# A nanobody against a ubiquinol-cytochrome c chaperone domain

A tyrosine, flanked by small, hydrophobic and charged residues, marked the helical site on the target, a ubiquinol-cytochrome c chaperone domain-containing protein from Hyphomicrobiales. All structures and binding outcomes were computed predictions, not measurements.

Target sequence: MIFGLFRKRNHNQIIVVRQYDVLTAMARQPVFYTDYDVPDTVMGRFELLSAVMILFFRRTRSSATSGQELAQEIIDAFFEDIDYSIRELGIGDNSVPKRMKKLAGMFYGRLESYAAAMDGNDRDALAAALRRNIYPTAGEEAPSMLGLADWMTMAETHLASVAEAEIATGSAILPQPGGIDKDVA

Starting nanobody: QVQLQESGGGLVQAGGSLRLTCALSERISSLGSLGWFRQPPGKEREFVASLLLRYDFTHYTDSVKGRFTISRDNAENTLYLQMNSLKTEDTAVYYCAASKFLSSFWEEDYDYWGQGTQVTVSS

Co-folded model of the target and the binder:
């Protein structure tokens, strides 16, 4: 459980956990790994959950202060979960501050590139950014990532229609990934 | 309300260095992010560098990577931008900014702004 330690935060912690569980459940759907070319590895799961987290974070930028605070707490929960997973696998023995700084750098670097593509409504730029981040060493053998880019675009459009009340209660959901034609590329 | 005041701007020759200082009215530990932005002549304000305090993570726009360093002094309640190897294209009004939240490169996410300090890099 990832929290600051005062009474109001206990109520907010329930909302944080609820919303974070929705986002992680979305990122764990097998179709992303079987049909959308996301590698089923620790790093592939990080990349997909980062993309899902980025979509939610972008939606909450226009929210009231409580929605922005919620997004910040959810990002904190995300980083703690990734750090815990790395420790459980015995990967990396660097100090916690160095690992968290690296995770923040990875996340905010992805946020910058995906946001630039989405703000420009540039499908090819988004797919290219996903390809570079998810397949950094594969070169020309890397998948196009157009399917995932299309899902992210649809999800952003859907999130734009989510009411502030759903944000405030941790009830925002994302659309199911099965509606994208992967043959387009 | 967080008040910010920049200082340290001025005229410098290309290849030179300047250090900008930003004094804050509130403790840095109560904030989520600190940043530097700049407005070149006739252009829109653009991102330069940010410091995400919770993770001690710094982010720089590509054109300043390796030349500029953002840092802070919590005891002095001060944000710095060390600018080395200055180029004429670095000429701008430089602003410090702060947010209560984790923000990086979007100026819209910064709630508090200084008045700006002029940096002029001559050839």
């Amino acid at each position: 459980m990832i929290f600051g330690l005062f009474r109001k935060r206990n109520h907010n912690q329930i909302i944080v956990v609820r919303q974070y569980d929705v986002l992680t459940a979305m990122a764990r759907q097998p179709v992303f790994y079987t049909d959308y070319d996301v590698p089923d590895t620790v790093m592939g799961r990080f990349e997909l959950l980062s993309a899902v987290m980025i979509l939610f974070f972008r939606r909450t930028r226009s929210s009231a202060t409580s929605g922005q605070e919620l997004a910040q707490e959810i990002i904190d929960a995300f980083f703690e979960d990734i750090d815990y997973s790395i420790r459980e696998l015995g990967i990396g023995d660097n100090s916690v501050p160095k690992r968290m700084k690296k995770l923040a750098g990875m996340f905010y670097g992805r946020l910058e590139s995906y946001a630039a593509a989405m703000d420009g409504n540039d499908r090819d730029a988004l797919a290219a950014a996903l390809r570079r981040n998810i397949y950094p060493t594969a070169g020309e053998e890397a998948p196009s990532m157009l399917g995932l880019a299309d899902w992210m675009t649809m999800a952003e459009t859907h999130l734009a229609s989510v009411a502030e009340a759903e944000i405030a209660t941790g009830s925002a959901i994302l659309p199911q990934p099965g509606g994208i034609d992967k043959d387009v590329a | 309300q967080v008040q910010l005041q920049e200082s340290g701007g001025g005229l410098v020759q290309a290849g030179g260095s300047l250090r900008l200082t930003c004094a804050l009215s509130e403790r840095i530990s109560s904030l989520g992010s600190l940043g530097w932005f700049r407005q070149p002549p006739g252009k829109e304000r653009e991102f330069v560098a940010s410091l995400l305090l919770r993770y001690d993570f710094t982010h720089y726009t590509d054109s300043v990577k390796g030349r500029f360093t953002i840092s802070r002094d919590n005891a002095e309640n001060t944000l710095y931008l060390q600018m080395n190897s200055l180029k004429t294209e670095d000429t701008a009004v430089y602003y410090c900014a702060a947010s209560k939240f984790l923000s990086s490169f979007w100026e819209e996410d910064y709630d508090y702004w200084g008045q700006g300090t002029q940096v002029t890099v001559s050839s």

Numbering ran sequentially along each chain. All mutations were in the binder, and each candidate was built on and compared with the reference, the best design up to that point.

## The hydrophobic patch and nearby charges

The predicted effect of mutating phenylalanine 105 to methionine was that binding became much weaker. In CDR3, the ring had rested against target Leu111 and Glu112, and the mutant could not be placed reliably. A flexible chain may have been a poor substitute for a flat aromatic surface.

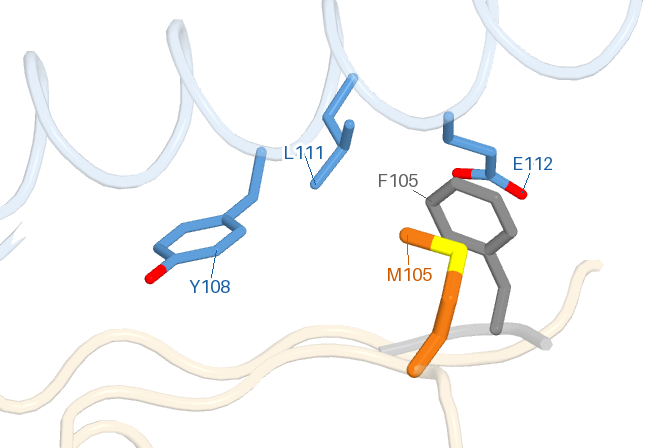
Phenylalanine 105 to methionine, with the old side chain gray, the new one orange and target Tyr108, Leu111 and Glu112 blue. Dashes in these pictures mark polar contacts in a single prediction; a bond that most other predictions lack is treated as absent in the text.

With arginine 54 changed to phenylalanine, recognition was predicted to deteriorate sharply. This CDR2 arginine had formed a salt bridge with target Asp76, which a neutral ring cannot do. Losing that pairing probably explained why no dependable complex emerged.

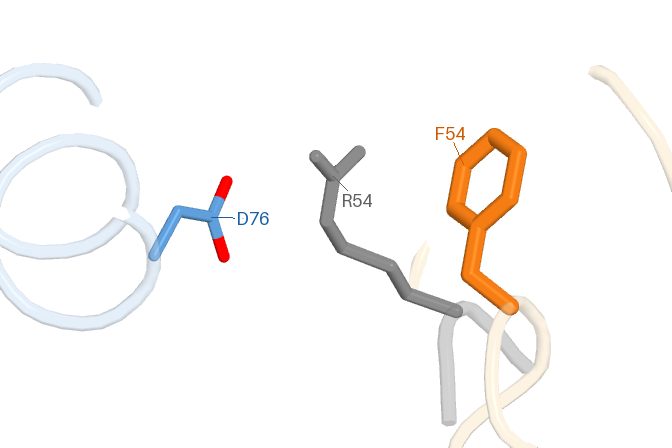
Arginine 54 to phenylalanine, overlaid on the reference pose near target Asp76.

When tyrosine 55 to leucine, leucine 102 to serine and phenylalanine 105 to serine were introduced, the modelled complex was far weaker. Binder Tyr55 had hydrogen-bonded to target Asp76 and lain against Phe79, Met100 and Ala104, while binder Leu102 had engaged target Gln72. The candidate shed a hydrogen-bonding ring and considerable nonpolar surface, and its orientation was uncertain.

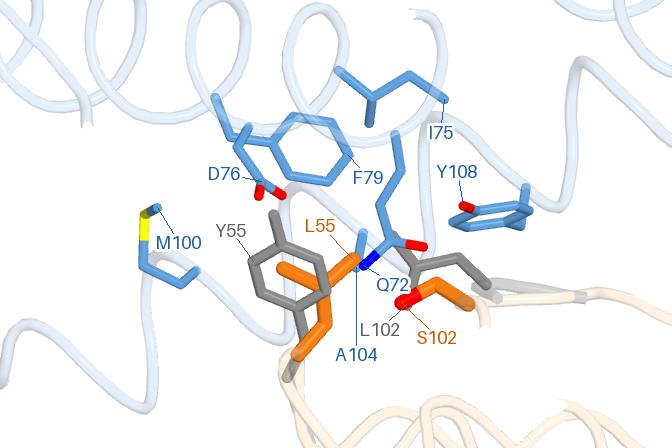
Tyrosine 55 to leucine and leucine 102 to serine, overlaid on the reference pose near target Gln72, Asp76 and Phe79.

The candidate combining leucine 52 to proline, leucine 102 to threonine and aspartate 109 to leucine was judged strongly destabilizing for predicted binding. Binder Leu52 had touched target Tyr108, and binder Asp109 had paired with target Arg61. Backbone strain, reduced packing or the missing charge could each have left the pose unresolved.

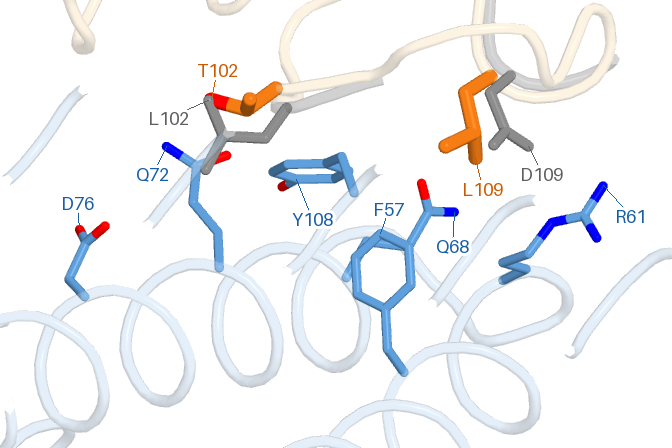
Leucine 102 to threonine and aspartate 109 to leucine, overlaid on the reference pose near target Arg61 and Gln72.

## Around target Tyr108

With threonine 58 to alanine, serine 103 to glycine and serine 104 to glycine, predicted binding improved. Binder position 58 made no lasting contact before or after, and position 104 still only grazed target Tyr108. However, the previously unengaged position 103 now formed a backbone hydrogen bond to that tyrosine. Binder Phe105 also reached Tyr108, although binder Tyr55 left target Met100. The glycines may have let CDR3 settle closer, but their effects were not isolated. This candidate became the reference.

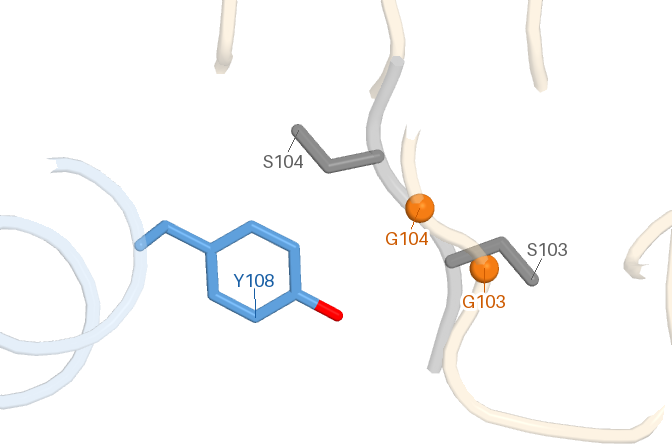
Serines 103 and 104 to glycine, beside target Tyr108.

Once the binder acquired phenylalanine 57 to tyrosine and tryptophan 106 to arginine, the complex was expected to be more stable. The new CDR2 ring kept target Lys101, Ala104 and Gly105 but lost Tyr108. Position 106 traded packing on target Arg61, Leu111 and Ala115 for a salt bridge with Asp119, despite the nearby positive charge of Arg58. The backbone of binder Leu102 also gained a hydrogen bond to target Arg61. The new polar contacts plausibly outweighed the losses, and both mutations were carried forward.

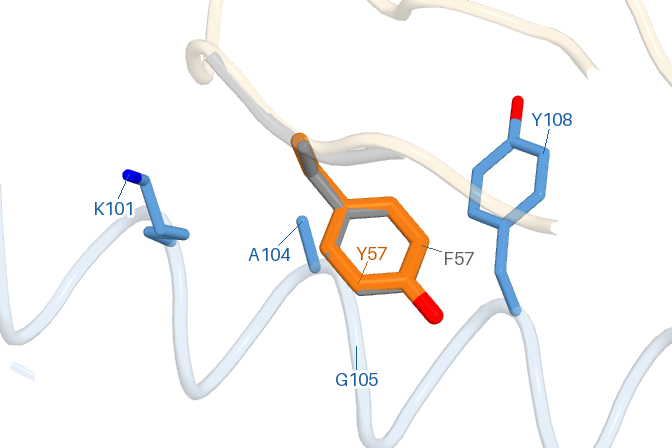
Phenylalanine 57 to tyrosine, near target Lys101, Ala104, Gly105 and Tyr108.

The computed effect of leucine 52 to glutamate was that binding grew stronger. The glutamate preserved this CDR2 position's packing on target Tyr108 and added a hydrogen bond, while binder Tyr57 regained contact with the same ring. A carboxylate suits a tyrosine hydroxyl, which probably accounted for the gain. This candidate became the reference.

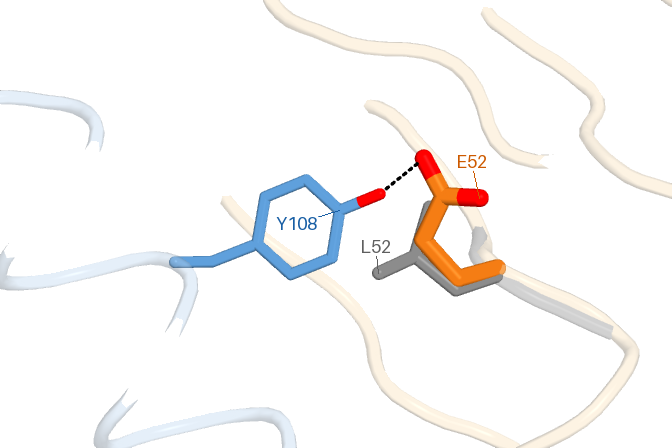
Leucine 52 to glutamate, beside target Tyr108.

## The helix bearing target Gln72

With arginine 54 to lysine and leucine 102 to isoleucine, recognition was predicted to deteriorate markedly. The arginine had bridged target Glu73 and Asp76 and leaned on Gln72, whereas lysine held only Asp76. Isoleucine retained the packing on target Phe57, Gln72 and Ile75, but the backbone bond to Arg61 disappeared, as did that from binder Gly103 to target Tyr108. Renewed contacts with target Met100 and Lys101 apparently did not compensate.

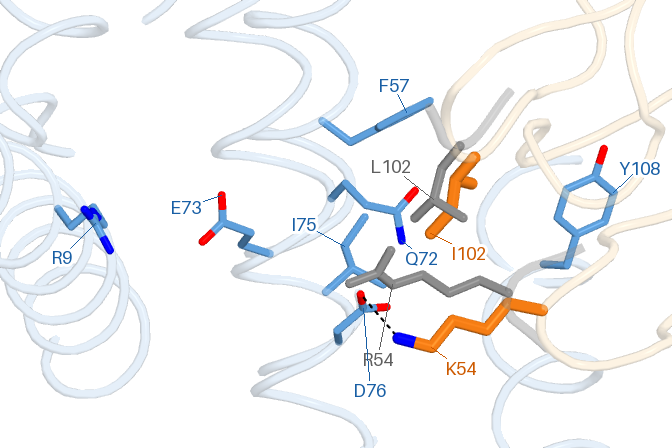
Arginine 54 to lysine and leucine 102 to isoleucine, near target Phe57, Gln72, Glu73 and Asp76.

When arginine 54 to leucine, leucine 102 to isoleucine and aspartate 109 to alanine were introduced, the computed complex was much weaker. No trustworthy arrangement was found. Binder Asp109 by then scarcely met target Arg61, so removing the charge opposite target Glu73 and Asp76 seemed the likelier cause.

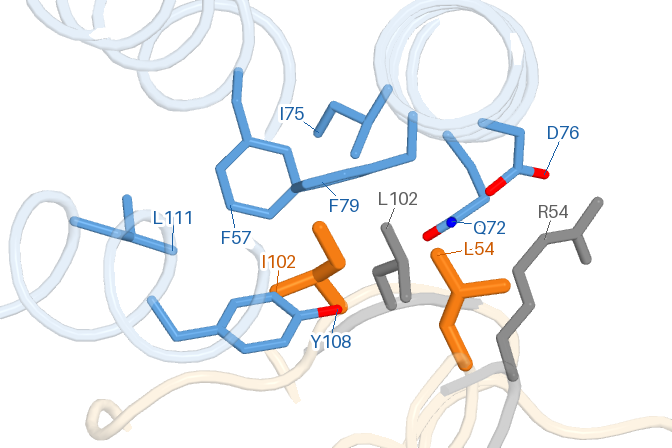
Arginine 54 to leucine and leucine 102 to isoleucine, near target Gln72, Ile75 and Asp76.

Together, leucine 31 to arginine, phenylalanine 101 to leucine and leucine 102 to isoleucine were predicted to be highly destabilizing for binding. Binder Phe101 had spread across target Thr65, Gln68, Glu69 and Gln72, a stretch that leucine might cover less well. Without a credible pose, the loss could not be assigned to one mutation.

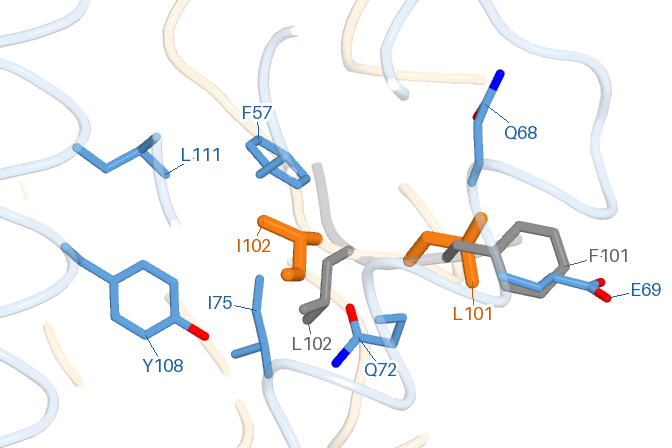
Phenylalanine 101 to leucine and leucine 102 to isoleucine, near target Gln68, Glu69 and Gln72.

With leucine 31 to arginine alone, predicted binding worsened greatly. This CDR1 leucine had no persistent target contact, so the contacts did not explain why the binder could no longer be positioned. The mutation could therefore have sufficed for the preceding result.

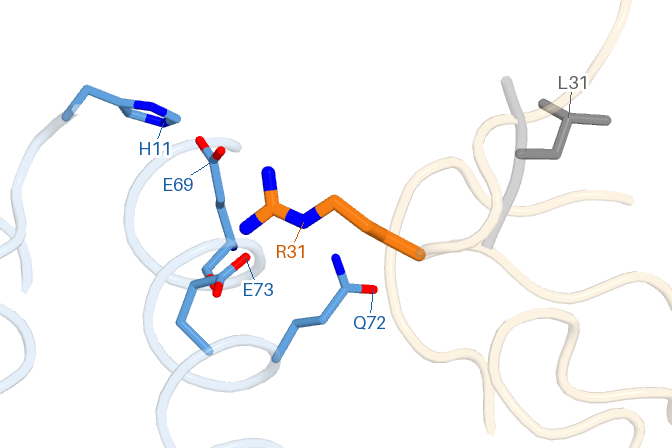
Leucine 31 to arginine, overlaid on the reference pose with target Glu69, Gln72 and Glu73.

## Across CDR2 and CDR3

Given tyrosine 55 to leucine, glycine 103 to valine and phenylalanine 105 to asparagine, the complex was expected to be far less stable. The binding mode was undefined. The lost rings had engaged target Asp76, Phe79 and Ala104 on one side and Tyr108, Leu111 and Glu112 on the other. Valine may also have hindered the backbone's approach to Tyr108.

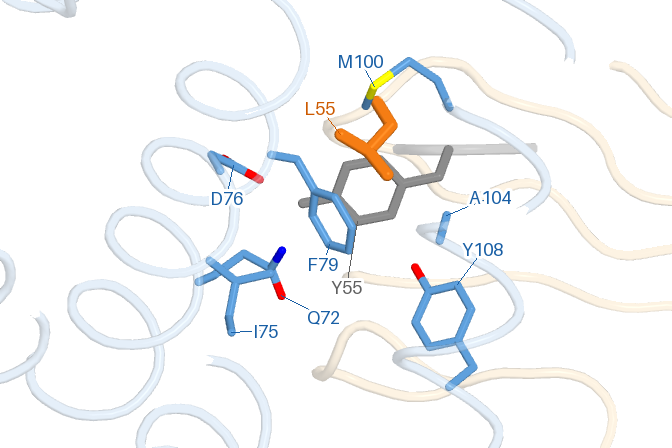
Tyrosine 55 to leucine, near target Asp76, Phe79 and Ala104.

The predicted effect of arginine 54 to lysine with arginine 106 to lysine was that binding became far weaker. Binder Lys106 preserved the bridge to target Asp119 and remained near Arg58, and binder Tyr55 recovered target Met100. Binder Lys54, however, again held Asp76 while losing Gln72 and Glu73. The repetition suggested that arginine's broad guanidinium group mattered here, beyond its charge.

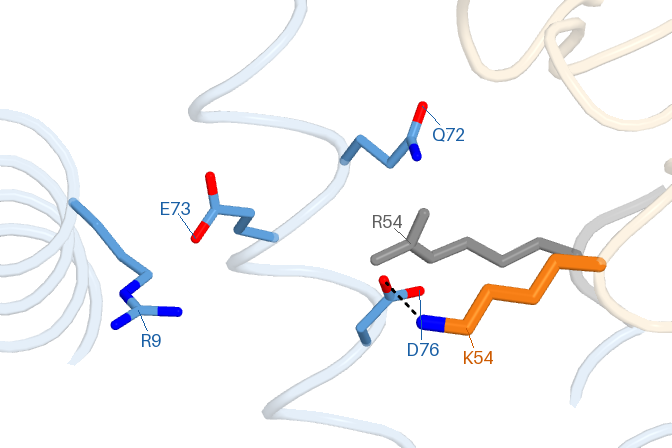
Arginine 54 to lysine, near target Gln72, Glu73 and Asp76.

With aspartate 56 to glutamate and arginine 106 to tryptophan, recognition was predicted to deteriorate severely, and no placement was convincing. Binder Asp56 had only brushed target Lys101, and tryptophan forfeited the bridge to target Asp119. Because earlier designs had accommodated this tryptophan, the glutamate or the altered surroundings may also have contributed.

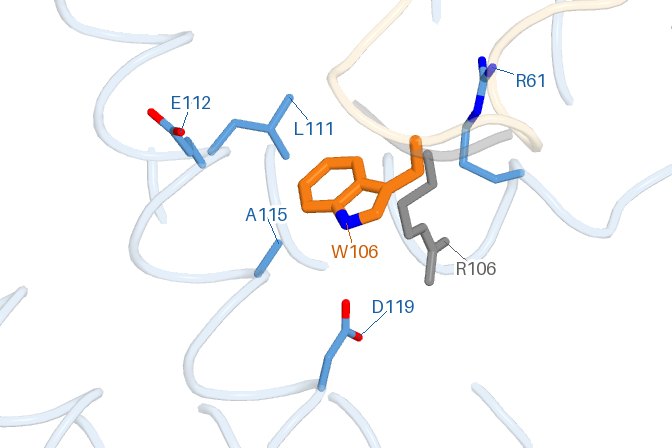
Arginine 106 to tryptophan, near target Arg61, Leu111, Ala115 and Asp119.

When aspartate 56 to valine, tyrosine 57 to leucine and glycine 104 to histidine were introduced, the modelled complex was much weaker. Its geometry remained doubtful. Leucine may have fitted less well than a ring over target Ala104, Gly105 and Tyr108, and histidine may have crowded CDR3.

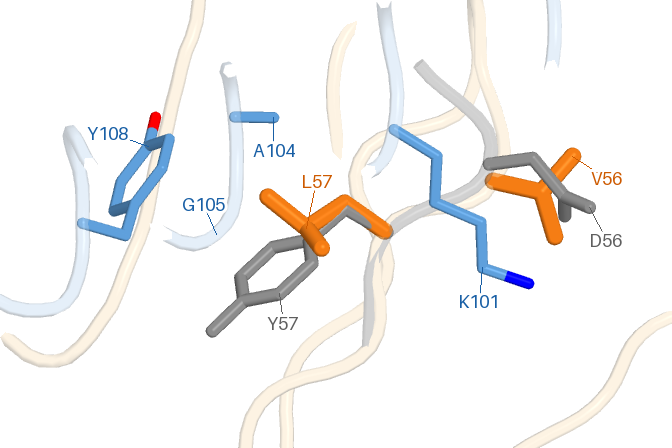
Aspartate 56 to valine and tyrosine 57 to leucine, overlaid on the reference pose near target Lys101, Ala104, Gly105 and Tyr108.

Glycine 103 to valine with aspartate 109 to valine was strongly destabilizing for predicted binding and gave no reliable model. Binder Asp109 had been peripheral, whereas the Gly103 backbone had bonded to target Tyr108. A branched side chain could have disfavored that loop shape, although valine 103 was never tested alone.

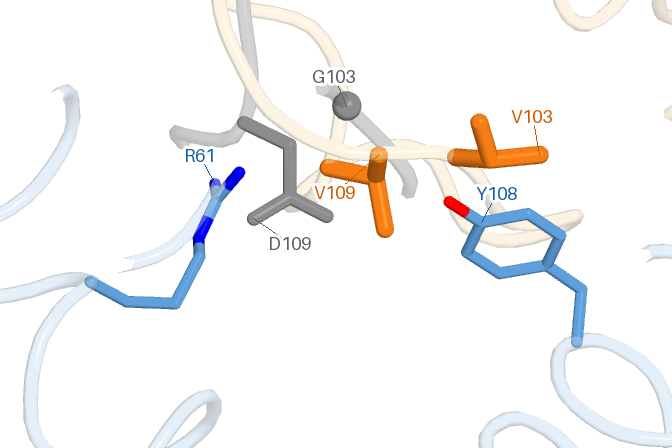
Glycine 103 to valine and aspartate 109 to valine, near target Arg61 and Tyr108.

## The interface as a whole

The best design was the reference established by leucine 52 to glutamate, which also carried Tyr57, Ala58, Gly103, Gly104 and Arg106. Its interface was modelled with confidence, and its predicted binding far exceeded that of the starting nanobody.

Final sequence: QVQLQESGGGLVQAGGSLRLTCALSERISSLGSLGWFRQPPGKEREFVASLELRYDYAHYTDSVKGRFTISRDNAENTLYLQMNSLKTEDTAVYYCAASKFLGGFREEDYDYWGQGTQVTVSS

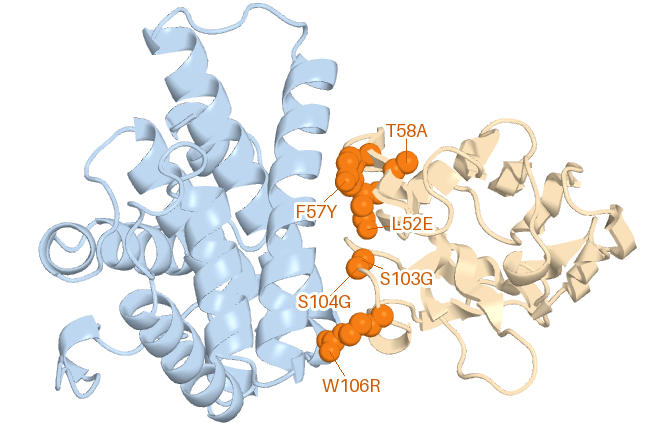
The final complex, with the target pale blue, the binder pale orange and the mutated side chains as orange spheres.

The predictions favored surrounding target Tyr108 with a hydrogen-bond acceptor at binder position 52, aromatic rings at 57 and 105, and a glycine-rich loop at 103 and 104. They favored binder Arg54 opposite target Glu73 and Asp76, and a positive side chain at 106 facing target Asp119. Binder Tyr55, Phe101 and Leu102 supplied further packing, and the unvaried His59 hydrogen-bonded to target Glu112.

The clearest mutations to avoid, each tested alone, were methionine at 105, phenylalanine at 54 and arginine at 31. Lysine at 54, isoleucine at 102, leucine at 55 and valine at 103 were repeatedly disfavored, though only in combination with other mutations.